The target was the phosphocarrier protein HPr from Christensenella.

Target sequence: MICKTMKIKNNVGLHARPVSVIAAEAQKYCSEISLKHGCDAVSAKSSVKLLSLCVGAGHTVELICDGPDEKIAMEQLTKVFEHINEEN

Starting nanobody, numbered sequentially along the chain: EVQLVESGGGLVQPGGSLRLSCAASGRTSSILIIGWFRQAPGKGRELVASIYIREPTEYYPDSVEGRFTISRDNAKRMVYLQMNSLRAEDTAVYYCAAWRPGKRGGRADYWGQGTQVTVSS

Here is the predicted structure of the unmutated complex.
Amino acid sequence: MICKTMKIKNNVGLHARPVSVIAAEAQKYCSEISLKHGCDAVSAKSSVKLLSLCVGAGHTVELICDGPDEKIAMEQLTKVFEHINEEN
Amino acid sequence: EVQLVESGGGLVQPGGSLRLSCAASGRTSSILIIGWFRQAPGKGRELVASIYIREPTEYYPDSVEGRFTISRDNAKRMVYLQMNSLRAEDTAVYYCAAWRPGKRGGRADYWGQGTQVTVSS
């Protein structure tokens, strides 16, 4: 299991477009992948569940990868979050 | 259906080496990852290595990195675990496992029967 904390720096937070990109990437991996915001954690493989976290600009989230490809899943998803943050 | 058959277990002295084999058969085209778990008596199953079938990507947890090497031979549908510098705490039943990609993830879809590895003087 690998956990990593990230700050969401874009101006609008994790709205429909960012969550669709995250979910599509997460679905490539065999690991269980979760995003945690506050006390709530959901599967990062579901854009609907990601939207339900209500992650806003400047909020901090925890990405959790647990499985046989957790290392590369974390590496690639970190790049996705970096790209989302760069688009602001 | 996928079948996984482990072999190569046995008794070895501390500091010794052993190579495990996992033969995969059946409908293997959907398999993305094959890996090895171990289970010592009274303990849960622990992943020790995994490898992508179509890409040169391996994963090792920190507890075994540097001593174990996973490899594959796709023409033979074989996955191997080379275990070096073996210790008494490596004594366990070793299981081959296989994963398909999926929206839920985490759990292996197929398991072998297991092979015993005993590290003892």
């Amino acid at each position: 299991m690998i956990c990593k904390t990230m700050k969401i720096k874009n101006n609008v937070g994790l709205h429909a477009r960012p969550v669709s990109v995250i979910a599509a990437e997460a679905q490539k991996y065999c690991s269980e992948i979760s995003l945690k915001h506050g006390c709530d954690a959901v599967s990062a493989k579901s854009s609907v569940k990601l939207l339900s976290l209500c992650v806003g600009a400047g909020h901090t989230v925890e990405l959790i990868c647990d499985g046989p490809d957790e290392k590369i899943a974390m590496e690639q998803l970190t790049k996705v979050f970096e790209h989302i943050n760069e688009e602001n | 259906e996928v079948q996984l058959v482990e072999s190569g277990g046995g008794l070895v002295q501390p500091g010794g080496s052993l190579r495990l084999s996992c033969a995969a058969s059946g409908r293997t085209s959907s398999i993305l990852i094959i890996g090895w778990f171990r289970q010592a008596p009274g303990k849960g199953r622990e992943l020790v290595a995994s490898i992508y079938i179509r890409e040169p990507t391996e994963y090792y947890p920190d507890s075994v990195e540097g001593r174990f090497t996973i490899s594959r031979d796709n023409a033979k549908r074989m996955v191997y675990l080379q275990m070096n510098s073996l210790r008494a705490e490596d004594t366990a039943v070793y299981y081959c496992a296989a994963w398909r990609p999926g929206k839920r993830g985490g759990r292996a879809d197929y398991w072998g029967q297991g092979t015993q590895v005993t590290v003892s003087s």

All structures and binding effects here were computed, and none was tested by experiment.

The first design changed the binder's tyrosine 59 to tryptophan and glycine 106 to lysine. In CDR2, Tyr59 had hydrogen-bonded to target Glu70 and packed against Glu70 and Lys71; in CDR3, Gly106 had formed a backbone-to-backbone hydrogen bond with target Cys30. Relative to the starting incumbent, the variant was predicted to bind far worse. No reliable pose emerged, and either larger side chain may have been responsible.

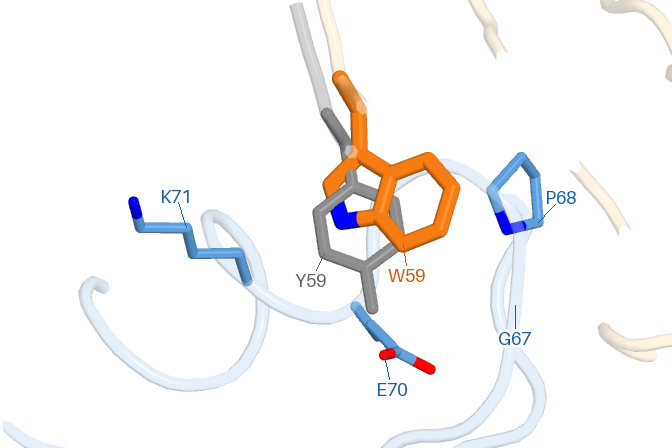
Tyrosine 59 to tryptophan near target Pro68, Glu70 and Lys71, with the old side chain gray, the new one orange and the target blue. Throughout, dashed lines are the polar contacts of just the one model drawn; the description keeps to bonds found in a majority of the models.

Next, binder glycine 106 to alanine was tried alone, at the backbone link to target Cys30. With this swap, the nanobody ended up a much weaker predicted binder. It could not be placed with confidence, suggesting that the loop had no room for a methyl group or needed a backbone shape favored by glycine.

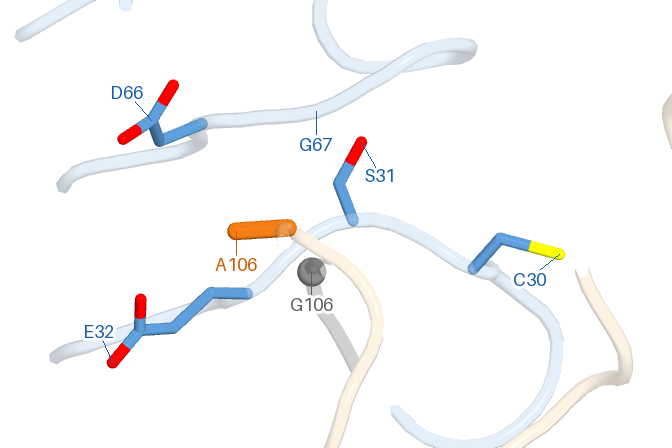
Glycine 106 to alanine near target Cys30, Ser31 and Asp66.

Binder leucine 32 to phenylalanine, in CDR1, was examined with lysine 103 to tyrosine, in CDR3. The old residues had rested against target Cys30 and Gln27, respectively. Predicted binding was greatly diminished. No dependable complex remained to show whether either aromatic ring crowded the site.

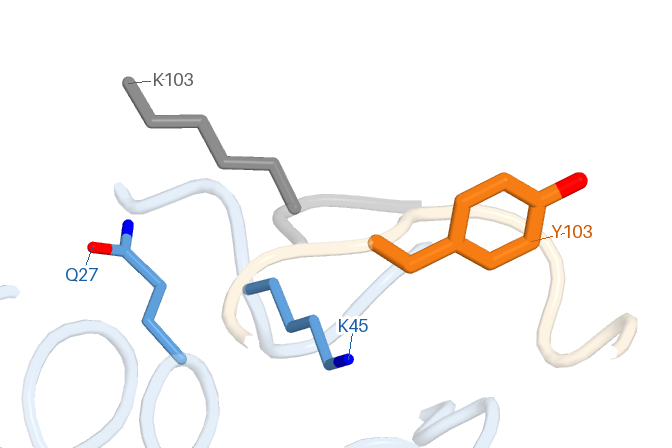
Lysine 103 to tyrosine near target Gln27 and Lys45, with the variant laid onto the earlier pose.

Another design changed tryptophan 99 to leucine and arginine 100 to phenylalanine in the binder's CDR3. Trp99 had packed against target Cys30 and Pro68, while Arg100 only grazed Cys30. Introducing both sharply decreased predicted affinity. The pose was uncertain; leucine may have covered less of this nonpolar patch than the broad indole ring, although Phe100 could also have mattered.

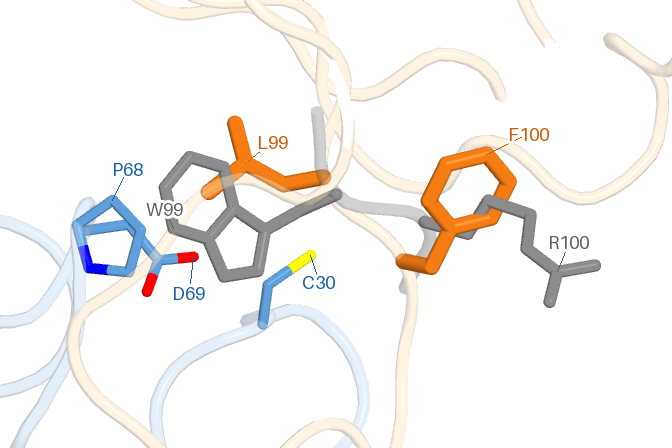
Tryptophan 99 to leucine and arginine 100 to phenylalanine near target Cys30 and Pro68.

In the binder's CDR2, threonine 57 to tryptophan accompanied tyrosine 59 to arginine. Thr57 had brushed target Ile72, and Tyr59 had lain against Glu70 and Lys71. The model said the pair greatly weakened the interface. It found no convincing pose, so extra bulk at 57 could not be separated from loss of the ring at 59.

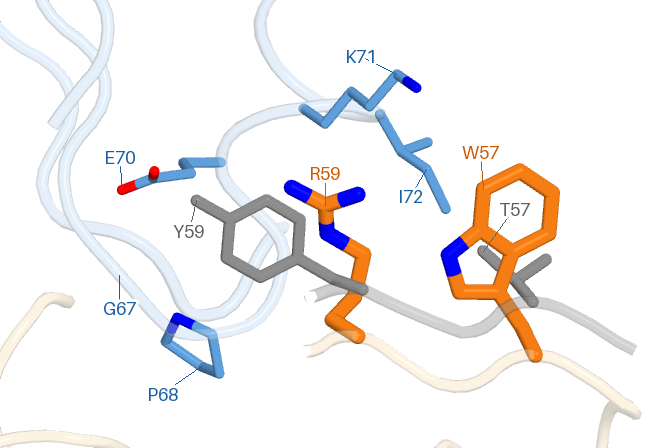
Threonine 57 to tryptophan and tyrosine 59 to arginine near target Glu70, Lys71 and Ile72.

Glycine 102 to arginine and glycine 105 to leucine came next, in the binder's CDR3. The Gly102 backbone had hydrogen-bonded to target Lys45, and Gly105 had skimmed Cys30, Ser31, Glu32 and Lys45. This variant was expected to bind far less tightly than the incumbent. Arg102 only grazed target Gln27 and Leu105 only Lys45. The bonds from binder positions 102 and 106 both disappeared, suggesting that added bulk displaced the loop.

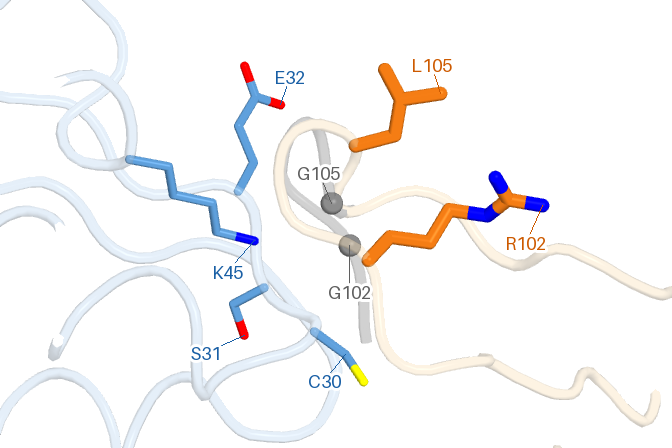
Glycine 102 to arginine and glycine 105 to leucine near target Cys30, Glu32 and Lys45.

Binder glycine 102 to glutamate altered only the residue whose backbone held target Lys45. Relative to the incumbent, this design was predicted to bind worse. Glu102 kept that hydrogen bond and gained no salt bridge, so the contacts did not explain the decline.

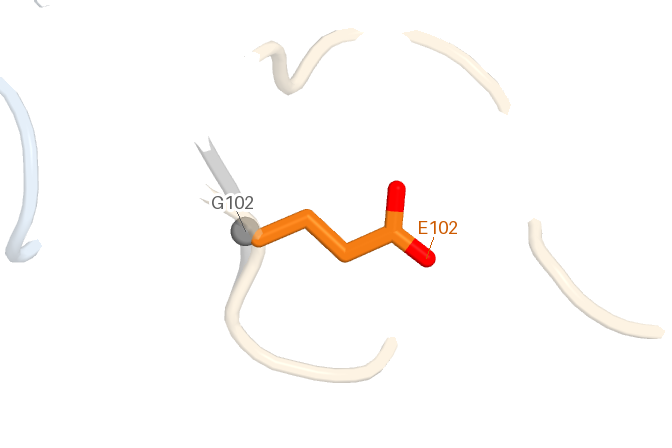
Glycine 102 to glutamate, with no target residue close enough to draw.

Binder leucine 32 to lysine replaced a side chain that packed against target Cys30. With lysine swapped in, the nanobody ended up a stronger predicted binder and became the incumbent. Lys32 kept the packing and added a hydrogen bond to the backbone of target Lys28. Its hydrocarbon stem apparently did leucine's job while its amine reached a polar partner at the end of a helix.

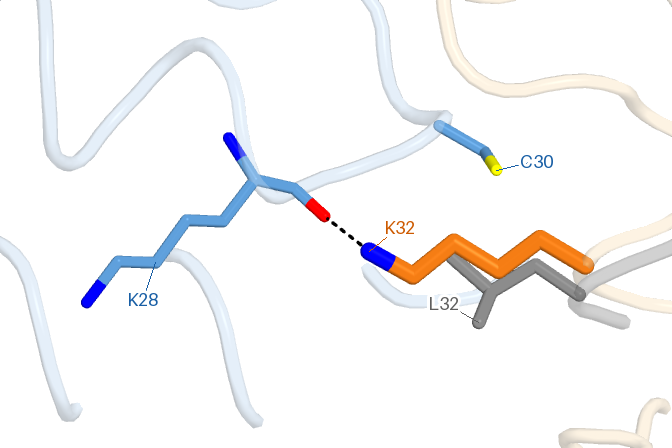
Leucine 32 to lysine near target Lys28 and Cys30.

On that background, binder threonine 57 to isoleucine was examined with glycine 105 to serine. Thr57 had no persistent contact in this incumbent, and Gly105 grazed target Glu32. Predicted binding was enhanced, and both changes were carried forward. Ile57 packed against target Ile72, while Ser105 still only brushed Glu32. The new hydrophobic contact was a plausible reason, though neither change was tested alone.

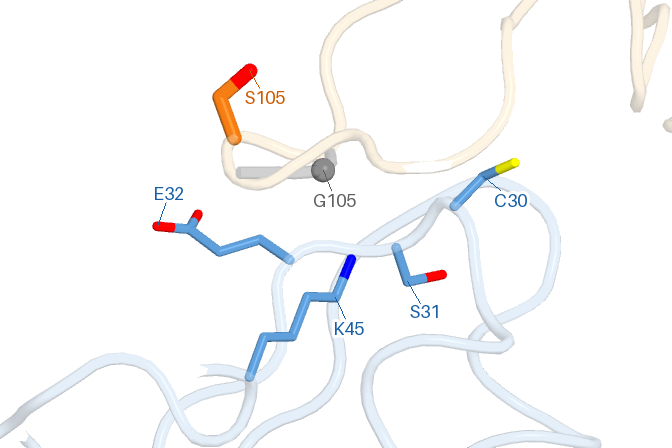
Glycine 105 to serine near target Glu32 and Lys45.

The next design changed lysine 103 to glycine and arginine 104 to threonine in the binder's CDR3. By then, the Lys103 backbone supplied the hydrogen bond to target Lys45, and Arg104 sat near the like-charged target Lys49. Introducing the pair increased predicted affinity, making this the incumbent. Gly103 kept the bond, and Thr104 lightly touched target Glu32 and Lys45. Shedding positive charge beside the target's lysines may have eased repulsion.

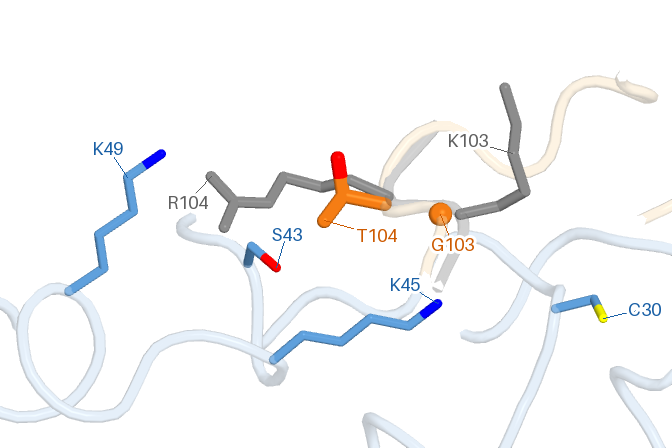
Lysine 103 to glycine and arginine 104 to threonine near target Lys45 and Lys49.

Binder tyrosine 52 to aspartate replaced a CDR2 residue that hydrogen-bonded to and packed against target Asp69. The model said this weakened the interface. Asp52 made no lasting contact, and binder Lys32 lost its bond to target Lys28. A short acidic side chain probably could neither match tyrosine's reach nor sit comfortably near another aspartate.

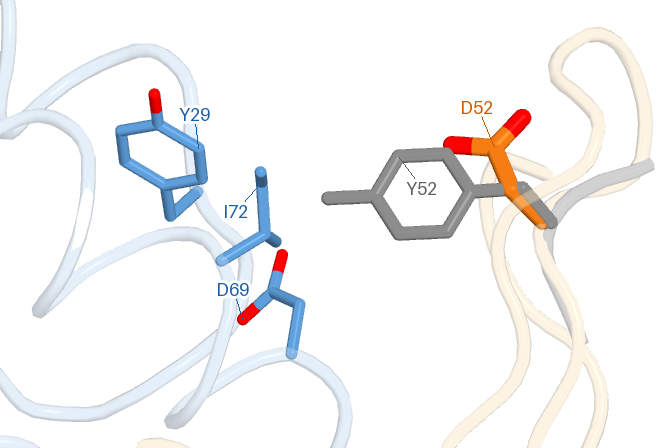
Tyrosine 52 to aspartate near target Tyr29, Asp69 and Ile72.

Binder tyrosine 59 to phenylalanine was paired with glycine 106 to histidine. Tyr59 still engaged target Glu70 and Lys71, while Gly106 now only skimmed Cys30, Ser31, Glu32, Asp66 and Pro68. The variant was expected to bind much less tightly than the incumbent. Phe59 packed against target Asp69, Lys71 and Ile72 but lacked the hydroxyl to bond with Glu70, and His106 grazed Glu32, Asp66 and Gly67. Both the missing bond and the lost glycine may have contributed.

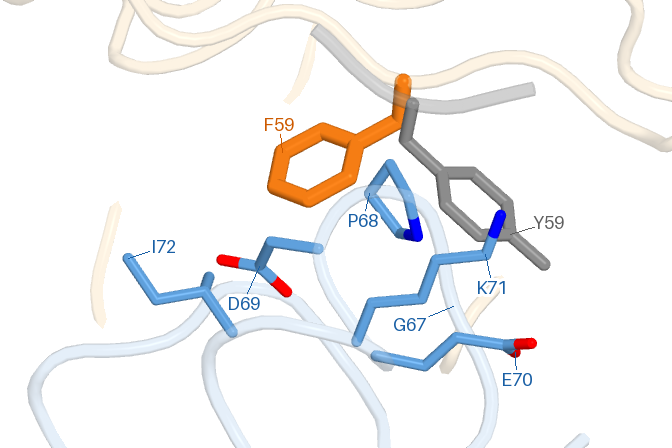
Tyrosine 59 to phenylalanine near target Asp69, Glu70, Lys71 and Ile72.

Binder tyrosine 52 to asparagine and glycine 106 to leucine altered the partner of target Asp69 and the residue skimming the Cys30 loop. Relative to the incumbent, this design was predicted to bind far worse. No trustworthy pose was found, consistent with the earlier costs of replacing either residue.

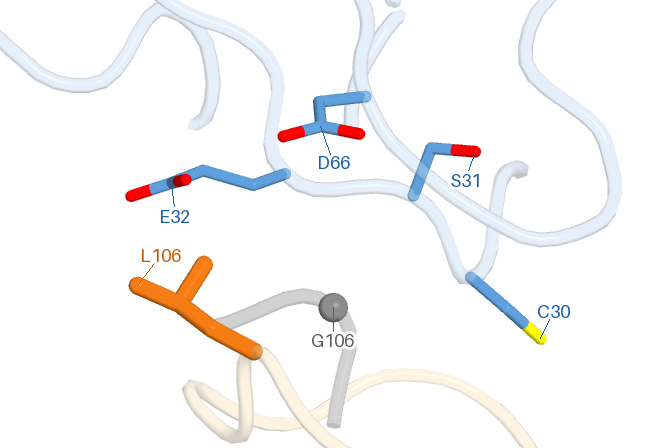
Glycine 106 to leucine near target Cys30, Glu32 and Asp66, with the variant laid onto the earlier pose.

The same binder positions, facing target Asp69 and the Cys30 loop, then took tyrosine 52 to arginine and glycine 106 to lysine. With these swapped in, the nanobody ended up a far weaker predicted binder. It adopted a different pose, in which Lys106 had no stable contact. Arg52 packed against target Cys30, hydrogen-bonded to its backbone and formed a salt bridge with Glu32, but also approached the positive Lys45. These contacts apparently did not make up for the original arrangement.

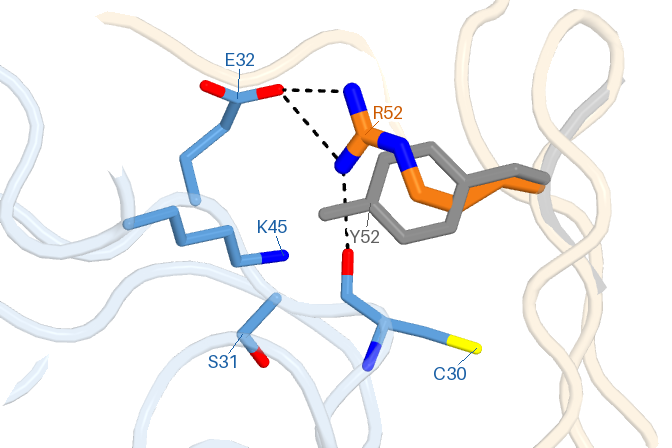
Tyrosine 52 to arginine near target Cys30, Glu32 and Lys45, with the old binder laid onto the new pose.

Serine 50 to glycine was examined with tyrosine 59 to phenylalanine in the binder's CDR2. Ser50 had packed against target Pro68 and hydrogen-bonded to its backbone, and Tyr59 had bonded to Glu70. Predicted binding was greatly diminished. Gly50 lost touch with the target, Phe59 lay against Pro68, Asp69 and Ile72, and binder Ile33 came off Pro68. Removing both hydroxyls probably loosened the hold on this loop.

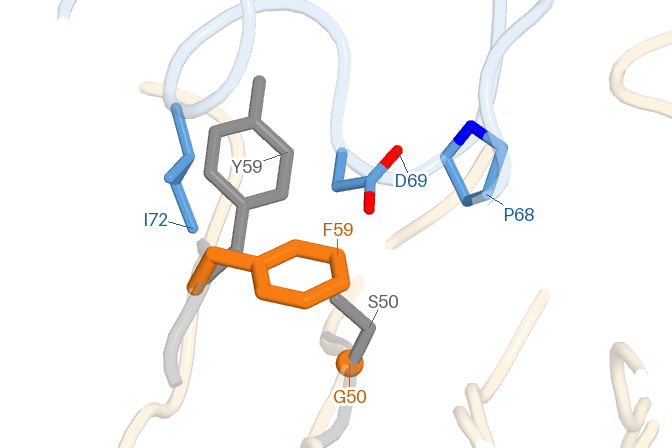
Serine 50 to glycine and tyrosine 59 to phenylalanine near target Pro68, Asp69 and Ile72, with the old binder laid onto the new pose.

Binder glutamate 55 to leucine, in CDR2, was combined with threonine 104 back to arginine. Glu55 had no regular target contact, and Thr104 brushed target Glu32 and Lys45. Introducing both decreased predicted affinity by a wide margin. The contacts were essentially unchanged and did not explain this, though both changes made the binder more positive, which may have been unfavorable near target Lys45.

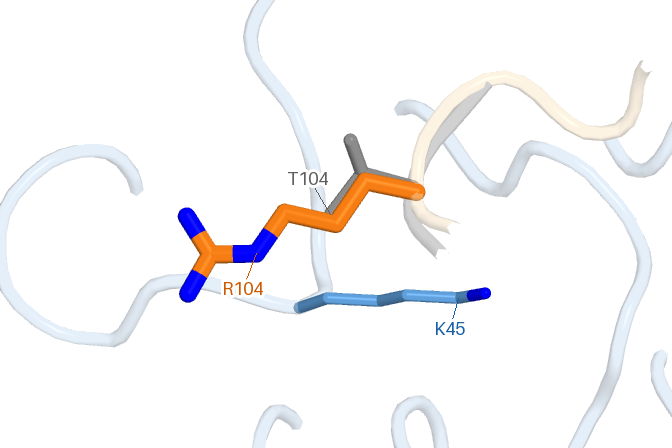
Threonine 104 to arginine near target Lys45.

The best design carried leucine 32 to lysine, threonine 57 to isoleucine, lysine 103 to glycine, arginine 104 to threonine and glycine 105 to serine. It had a confidently modeled interface and was predicted to bind far better than the start.

Final sequence: EVQLVESGGGLVQPGGSLRLSCAASGRTSSIKIIGWFRQAPGKGRELVASIYIREPIEYYPDSVEGRFTISRDNAKRMVYLQMNSLRAEDTAVYYCAAWRPGGTSGRADYWGQGTQVTVSS

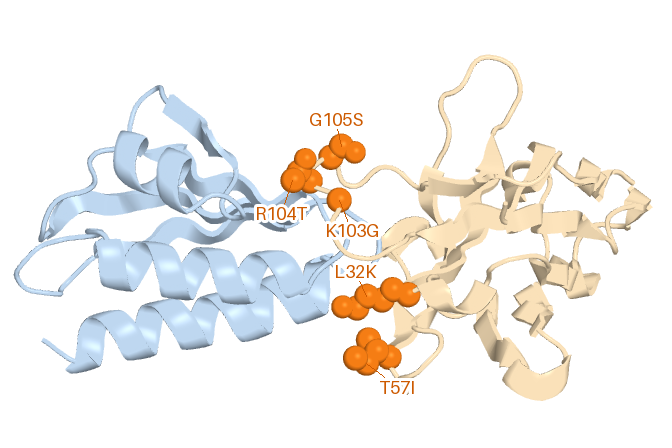
The final complex, with the target pale blue, the binder pale orange and side chains that differ from the start as orange spheres.

Overall, the predictions favored nonpolar cover over target Cys30 and Pro68, supplied by binder Ile33 and Trp99, with framework Leu47 also on Pro68. They favored hydrogen bonds around that patch: binder Lys32 to the target's Lys28 backbone, Ser50 to the Pro68 backbone, Tyr52 to Asp69 and Tyr59 to Glu70. The tyrosines offered both a ring for packing and a hydroxyl for bonding. A medium-sized hydrophobic residue at binder position 57 appeared to suit target Ile72.

In CDR3, the predictions favored glycine at 102 and 106 and small, neutral residues between them, with a backbone bond to target Lys45. They argued against any side chain at 106, against bulk or positive charge in this stretch, and against giving up Tyr52 or Tyr59, though Tyr59 was only ever replaced alongside another change.